A binder for this site on Fusarium 3-oxoacyl-[acyl-carrier protein] reductase faced two chemical tasks: supplying hydrogen bonds to an exposed strand edge, and covering the hydrophobic side chains around it. All structures and changes in binding described here were computed, and none was confirmed by measurement.

Target: MSFSLRGKHAIVVGGTGTLGFRIASALADRGSVVTIMSRNAVDDRQVLEPRLKPFEPLPYREDFDGGRRPTEHQFKRLDAQRGDIFKGLFPTLGPVDVLVNCAGTSQASALKRTGEEEIQRILNLNLRATILASKYAKLTNHGCIINVSSLMATKMGAGATVYAASKAGVIGTFVIYP

Starting minibinder: MTFEEVLEMLMELFKKMGLSIWKKLYKDKETGRHVLVLVPSDDDDELEVIVFPGDGFKFDVIIIII

Modelled complex:
Amino acid sequence: MSFSLRGKHAIVVGGTGTLGFRIASALADRGSVVTIMSRNAVDDRQVLEPRLKPFEPLPYREDFDGGRRPTEHQFKRLDAQRGDIFKGLFPTLGPVDVLVNCAGTSQASALKRTGEEEIQRILNLNLRATILASKYAKLTNHGCIINVSSLMATKMGAGATVYAASKAGVIGTFVIYP
Amino acid sequence: MTFEEVLEMLMELFKKMGLSIWKKLYKDKETGRHVLVLVPSDDDDELEVIVFPGDGFKFDVIIIII
């Protein structure tokens, strides 16, 4: 009986970040094909792809279980500040067995000094991207969503109010979603 | 089952990172799907995460709190 992730397709939003890439690599080590997405994923491919276990496609069979999955690891540019891109992009990625929402940025300044554009940027990256990826990904019937939040969402919000609010929103979205 | 395989992978990953893991599993009564909260930490934190999952989840969900 196979308990591996062999042949599964995982999308890792924020997969060029430290935690995101560790998760992507762990999925690849267990035989999954991964699609790594971030603003810089295409540029980072040269450094990151050699660090992934190469995908070995399953022996020839008719595609089933929601359609054809990629035959090699993919690196796709995703600018989370453009919400409309999610609707157009995610349906083209094929069936998704695991969606990892691991995009994030910290807040560099205290709230009083954080401009409205920076507030929107933090919310878009830390909360909206997770919501939209989950909305538009073609998750398979037994698909799994992994959402990354932060201790700052629950305990350490001093000076990082927008970051803490965005990560608390991630928790709330997926414990209440009908 | 993909959920169990992903959980095993995450547990192994966080152990390799030297992290202790607090976890709480919730099960949707209507669909049988899981909501799992994982809190990896390099110390015993006193964080209590209390969630009340809704009903009708179509997919298994894992929330990682870093």

In the starting model, binder residues 60 to 66 ran along the target strand, while the first helix lay against target R22, I23, A26, L27 and R30. Each mutant was made from the incumbent, the best design so far.

E12→D/P53→D/I64→K altered a salt bridge to target R30, a proline grazing target V175, and a strand residue resting on target I146 and V148. The complex was predicted to be far weaker than the incumbent's. No reliable pose emerged, though placing lysine against hydrophobic side chains was a plausible cost.

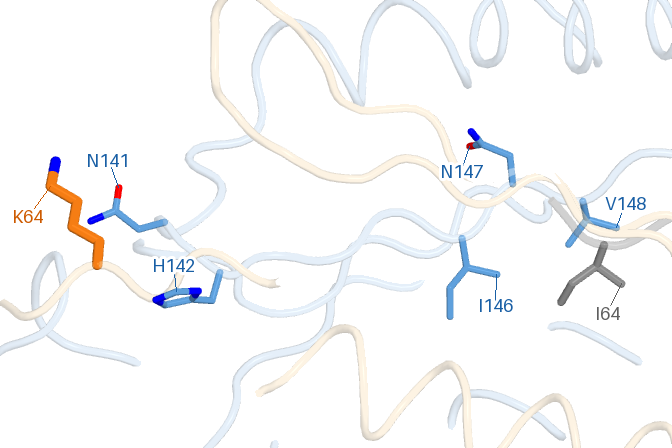
I64→K overlaid on the earlier pose near target I146 and V148, with the old side chain gray, the new one orange and target residues blue. Each close-up shows one of several predicted models, with close polar atoms joined by dashes; the discussion ignores those that don't recur across predictions.

In F14→H/D60→E/I63→V, the original residues brushed target L19, paired with the backbone of target G143 and I145, and touched target I171, respectively. The modelled binder held the target far less firmly. It could not be placed with confidence, leaving the cause unclear.

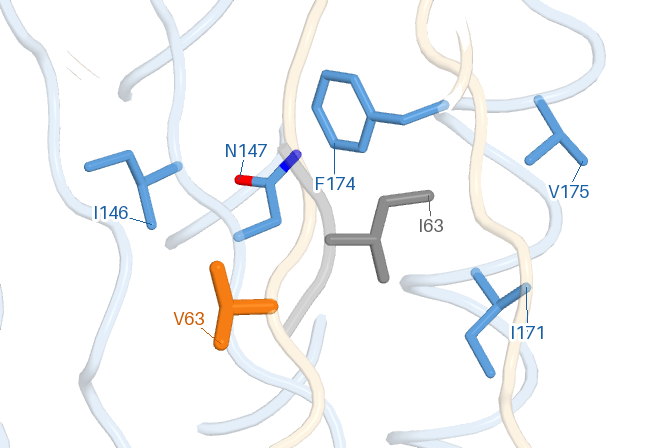
I63→V overlaid on the earlier pose near target N147, I171 and F174.

F3→L/E8→D/R33→K changed the E8 salt bridge to target R30, along with faint contacts from F3 to target C144 and from R33 to target N141 and H142. The predicted outcome was a loss of affinity. D8 made only a backbone hydrogen bond with target R30, suggesting that aspartate was too short for the bridge.

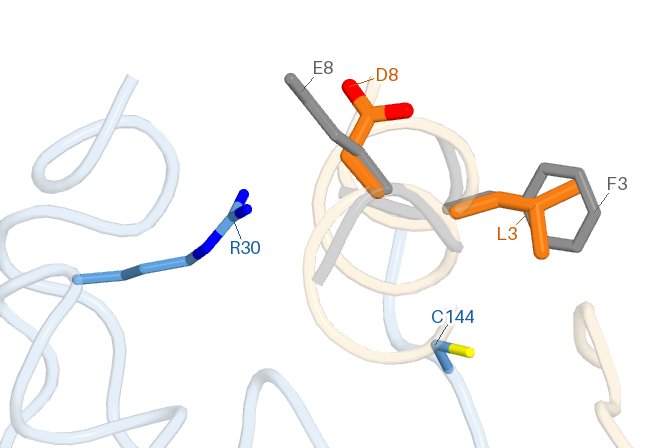
E8→D and F3→L with target R30 and C144.

T2→L/G54→P/V61→I replaced a threonine skimming the target around D97 and V98, a glycine near target V175 and I176, and a valine against target F174. The swaps made a better predicted binder, which became the incumbent. L2 settled against target D97, V98 and G143, P54 met target I176, and I61 kept target F174. Binder R33 gained a hydrogen bond to target H142, while E8 lost its bridge. Added nonpolar contact probably helped, though no swap was tested alone.

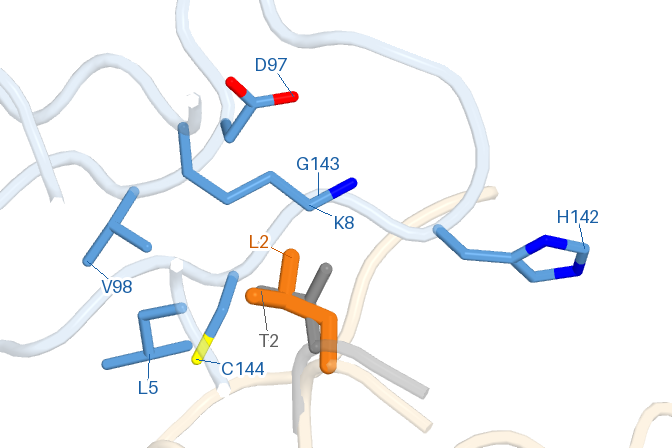
T2→L with target D97, V98 and G143.

E5→D/F59→G/I64→N involved residues touching target S4 and L5, target L139, G143 and I145, and target I146 and V148, respectively. The computed complex was less tight than the incumbent's. D5 kept its contacts, but G59 and N64 had no lasting partners in a shifted pose. Removing two hydrophobic side chains was the likely cost.

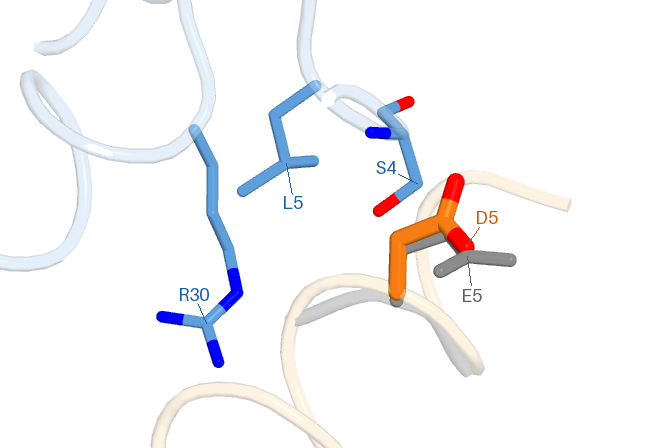
E5→D with target S4 and L5.

F59→L/D60→F/I66→K changed that same phenylalanine, the backbone-paired aspartate, and an isoleucine that touched target L19 and hydrogen-bonded to target S149 through L151. The binder was expected to grip far less firmly. It moved, leaving L59 free, F60 on target P178 and K66 on target L151. Lost pairing at both ends of the strand could explain the drop.

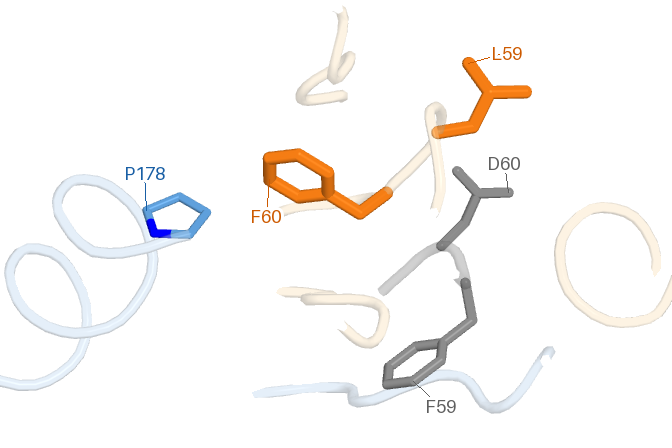
F59→L and D60→F near target P178, with the old binder overlaid on the new pose.

Before M9→R/L10→I/I61→R, M9 lay on target A26, L27 and R30, L10 grazed target I146, and I61 met target F174. A large loss of affinity was predicted. There was no dependable pose, but arginines probably suited these largely nonpolar patches poorly.

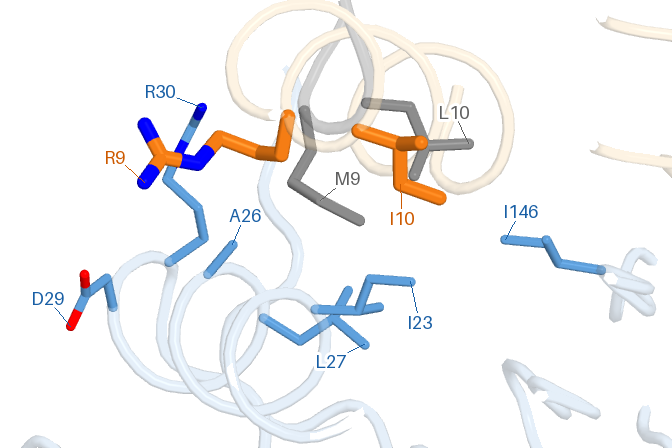
M9→R and L10→I with target A26, L27, R30 and I146.

E5→A/R33→K/L47→M replaced the hydrogen-bond partners of target S4 and H142, and a leucine just reaching target L151. The result was a roughly equivalent predicted binder, and the incumbent stayed. Both hydrogen bonds vanished, while A5 retained target L5 and M47 leaned on target L151. Either those bonds mattered little or the new packing compensated.

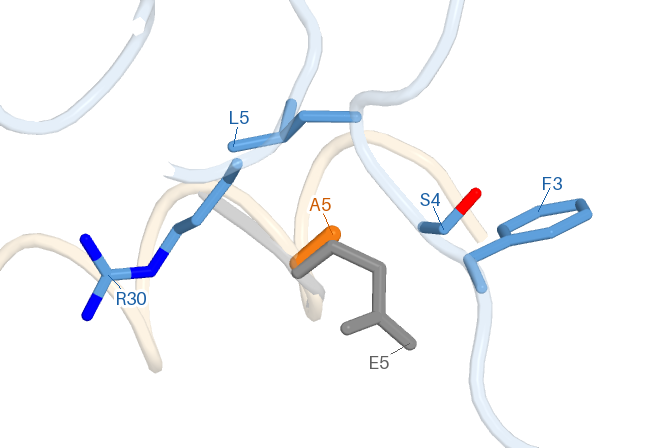
E5→A with target S4 and L5.

R33→Q/P53→I/P54→V exchanged the arginine bonded to target H142, a proline without a steady partner, and the proline on target I176. The modelled complex was looser than the incumbent's. Q33 moved to target P178, I53 stayed free, and V54 only brushed target F174 and P178. Losing the H142 and I176 contacts may have contributed.

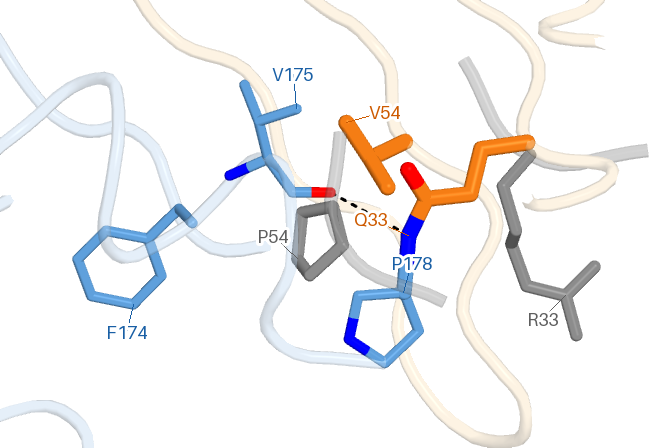
P54→V and R33→Q near target F174 and P178, with the old binder overlaid on the new pose.

F52→V/P54→M/D60→L altered a light contact with target V175, the packing on target I176, and the backbone-paired aspartate. In the prediction, the binder held on far less firmly. V52 met target V175, and M54 and L60 both met target I145 in a shifted pose. Position 60 lost its pairing, suggesting that new hydrophobic contacts had drawn the strand out of alignment.

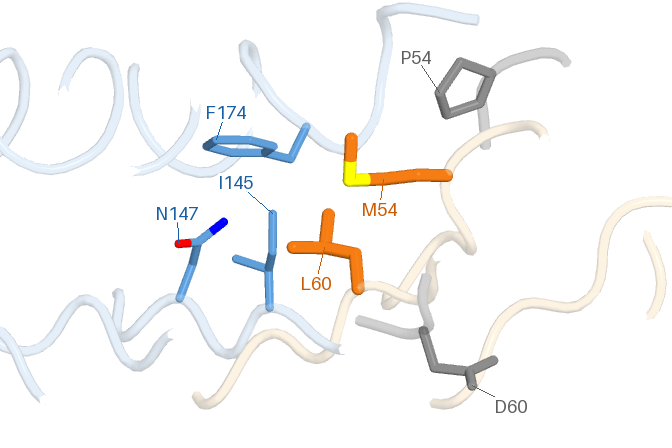
D60→L and P54→M near target I145, N147 and F174, with the old binder overlaid on the new pose.

P53→A/K58→R/I65→F changed two loop residues lacking stable contacts and an isoleucine against target S150, L151 and I171. Computed affinity fell. R58 reached target L139, while F65 touched target L19 and V148 and took over the backbone bonds formerly made by I66. The strand had apparently slipped by one residue, perhaps to accommodate the ring.

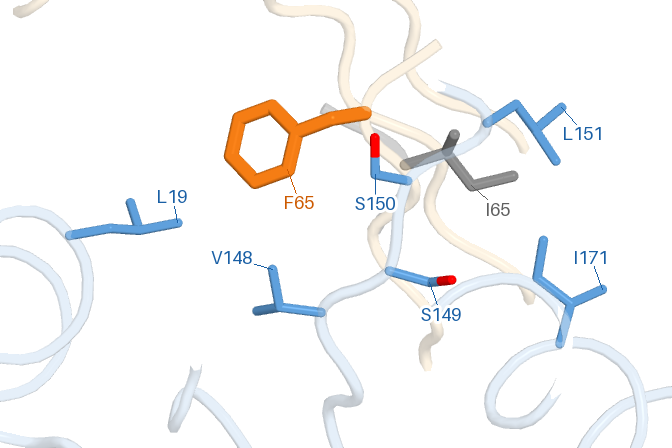
I65→F with target L19, V148, S149 and L151.

In E5→S/D60→Y/I62→L, the outgoing glutamate bonded to target S4 and the other two paired with the target strand, I62 also covering target C144 and I146. The swaps made a poorer predicted binder. S5 kept its bond, but Y60 and L62 lost their pairing and turned toward target F174, again suggesting a misaligned strand.

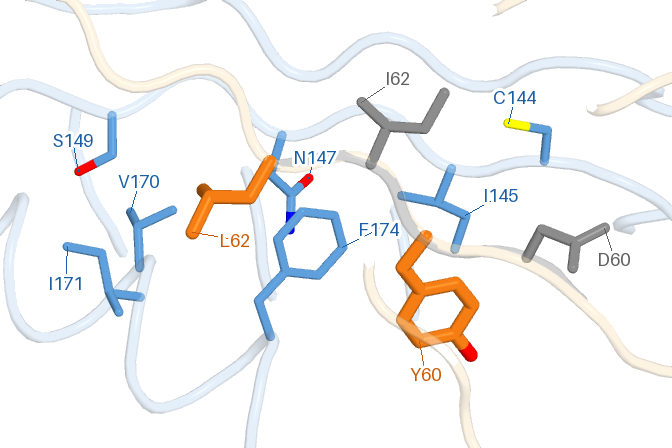
I62→L and D60→Y with target I145, N147, I171 and F174.

E5→D/L13→F/F59→L changed residues lying on target S4 and L5, target R22 and I23, and target L139, G143 and I145, respectively. The complex was predicted to be tighter, and this mutant became the incumbent. F13 spanned target L19, R22, I23 and A26, L59 moved to target Y177, and D5 kept its packing without the hydrogen bond. Binder V49 also reached target T154. The ring's broader coverage plausibly helped, but its share was not isolated.

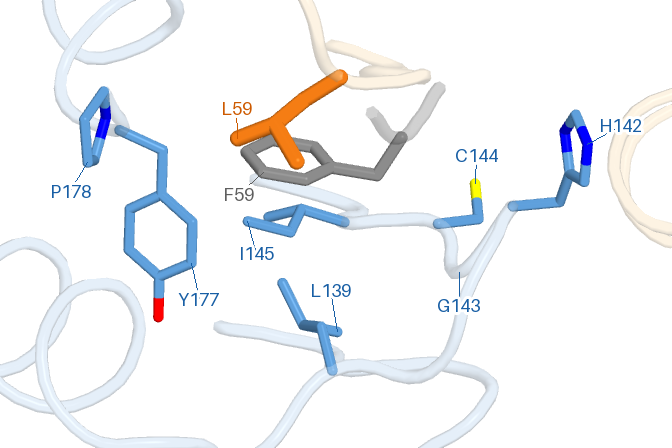
F59→L with target L139, I145 and Y177.

L10→F/D60→N/I63→V replaced a leucine grazing target I146, the aspartate now on target C144 and paired with target I145, and an isoleucine on target I171. The modelled hold was far weaker. F10 met target I23 and I146 and N60 remained paired, but V63 lost target I171. Binder contacts with target T154 and F174 also dropped away, and these losses probably outweighed the gains.

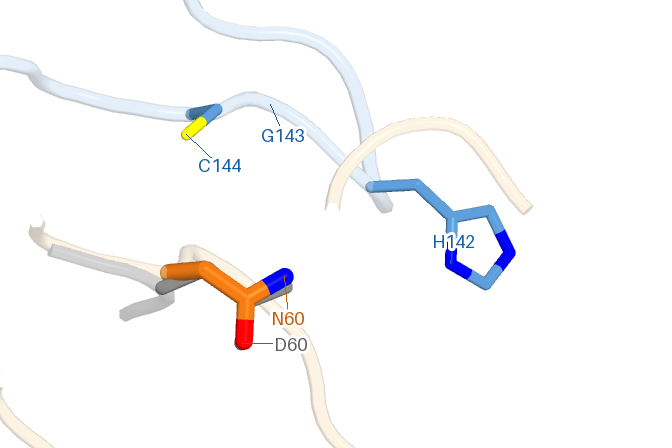
D60→N with target H142, G143 and C144.

F13→L/K15→T/D60→N exchanged the ring on the target helix, a lysine with no regular partner, and the same aspartate. Predicted affinity dropped sharply. L13 reached only target R22 and I23, T15 stayed free, and N60 remained paired. Contacts with target T154 and F174 again disappeared, casting suspicion on the shared asparagine, although its own contacts did not explain the loss.

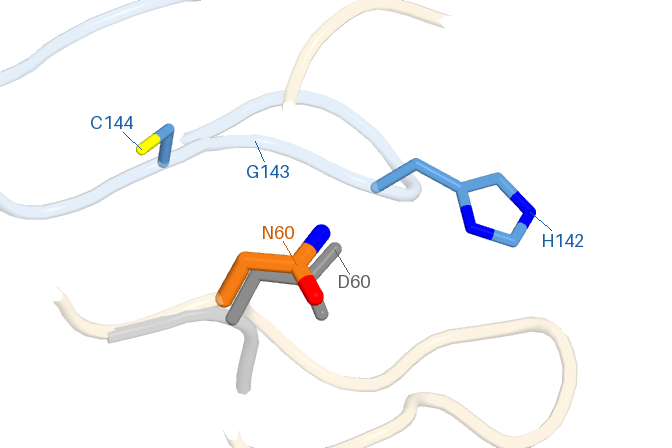
D60→N beside target G143 and C144.

L2→R/R33→D/L59→S altered packing on target K8 and D97, the hydrogen bond to target H142, and the contact with target Y177. This made a far poorer binder in the computation. R2 and D33 disengaged, and S59 only skimmed target L139, G143 and I145. Giving up these peripheral holds together was the likely cause.

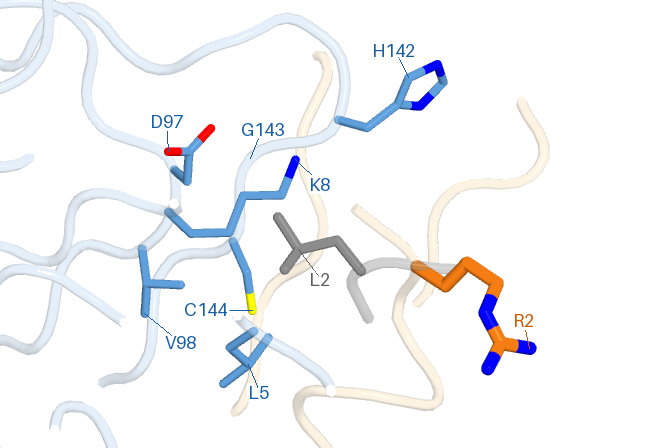
L2→R with target K8, D97 and V98.

The best design carried T2→L/E5→D/L13→F/G54→P/F59→L/V61→I and was predicted to bind far better than the start.

Final sequence: MLFEDVLEMLMEFFKKMGLSIWKKLYKDKETGRHVLVLVPSDDDDELEVIVFPPDGFKLDIIIIII

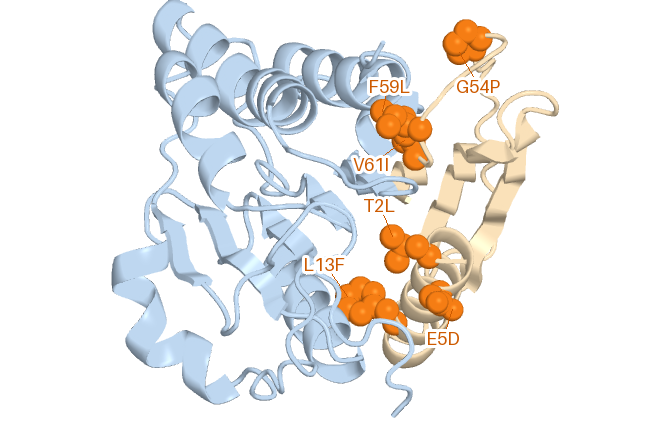
The final complex, with the target pale blue, the binder pale orange and side chains differing from the start as orange spheres.

For this target, the predictions favored a binder strand paired with target I145, N147 and S149, with isoleucines at binder positions 61 to 66 and aspartate retained at 60. On the binder helix, they favored nonpolar M9 and aromatic F13 against the target helix, acidic E12 beside target R30, and leucine at position 2, while position 5 appeared more tolerant. Binder R33, P54 and L59 supplied the outer contacts. Because swaps always came in groups, the warnings remain inferences: avoid charged or polar residues at the strand's hydrophobic positions, bulky replacements at 60 or 65 that may shift its alignment, and very small residues at 59.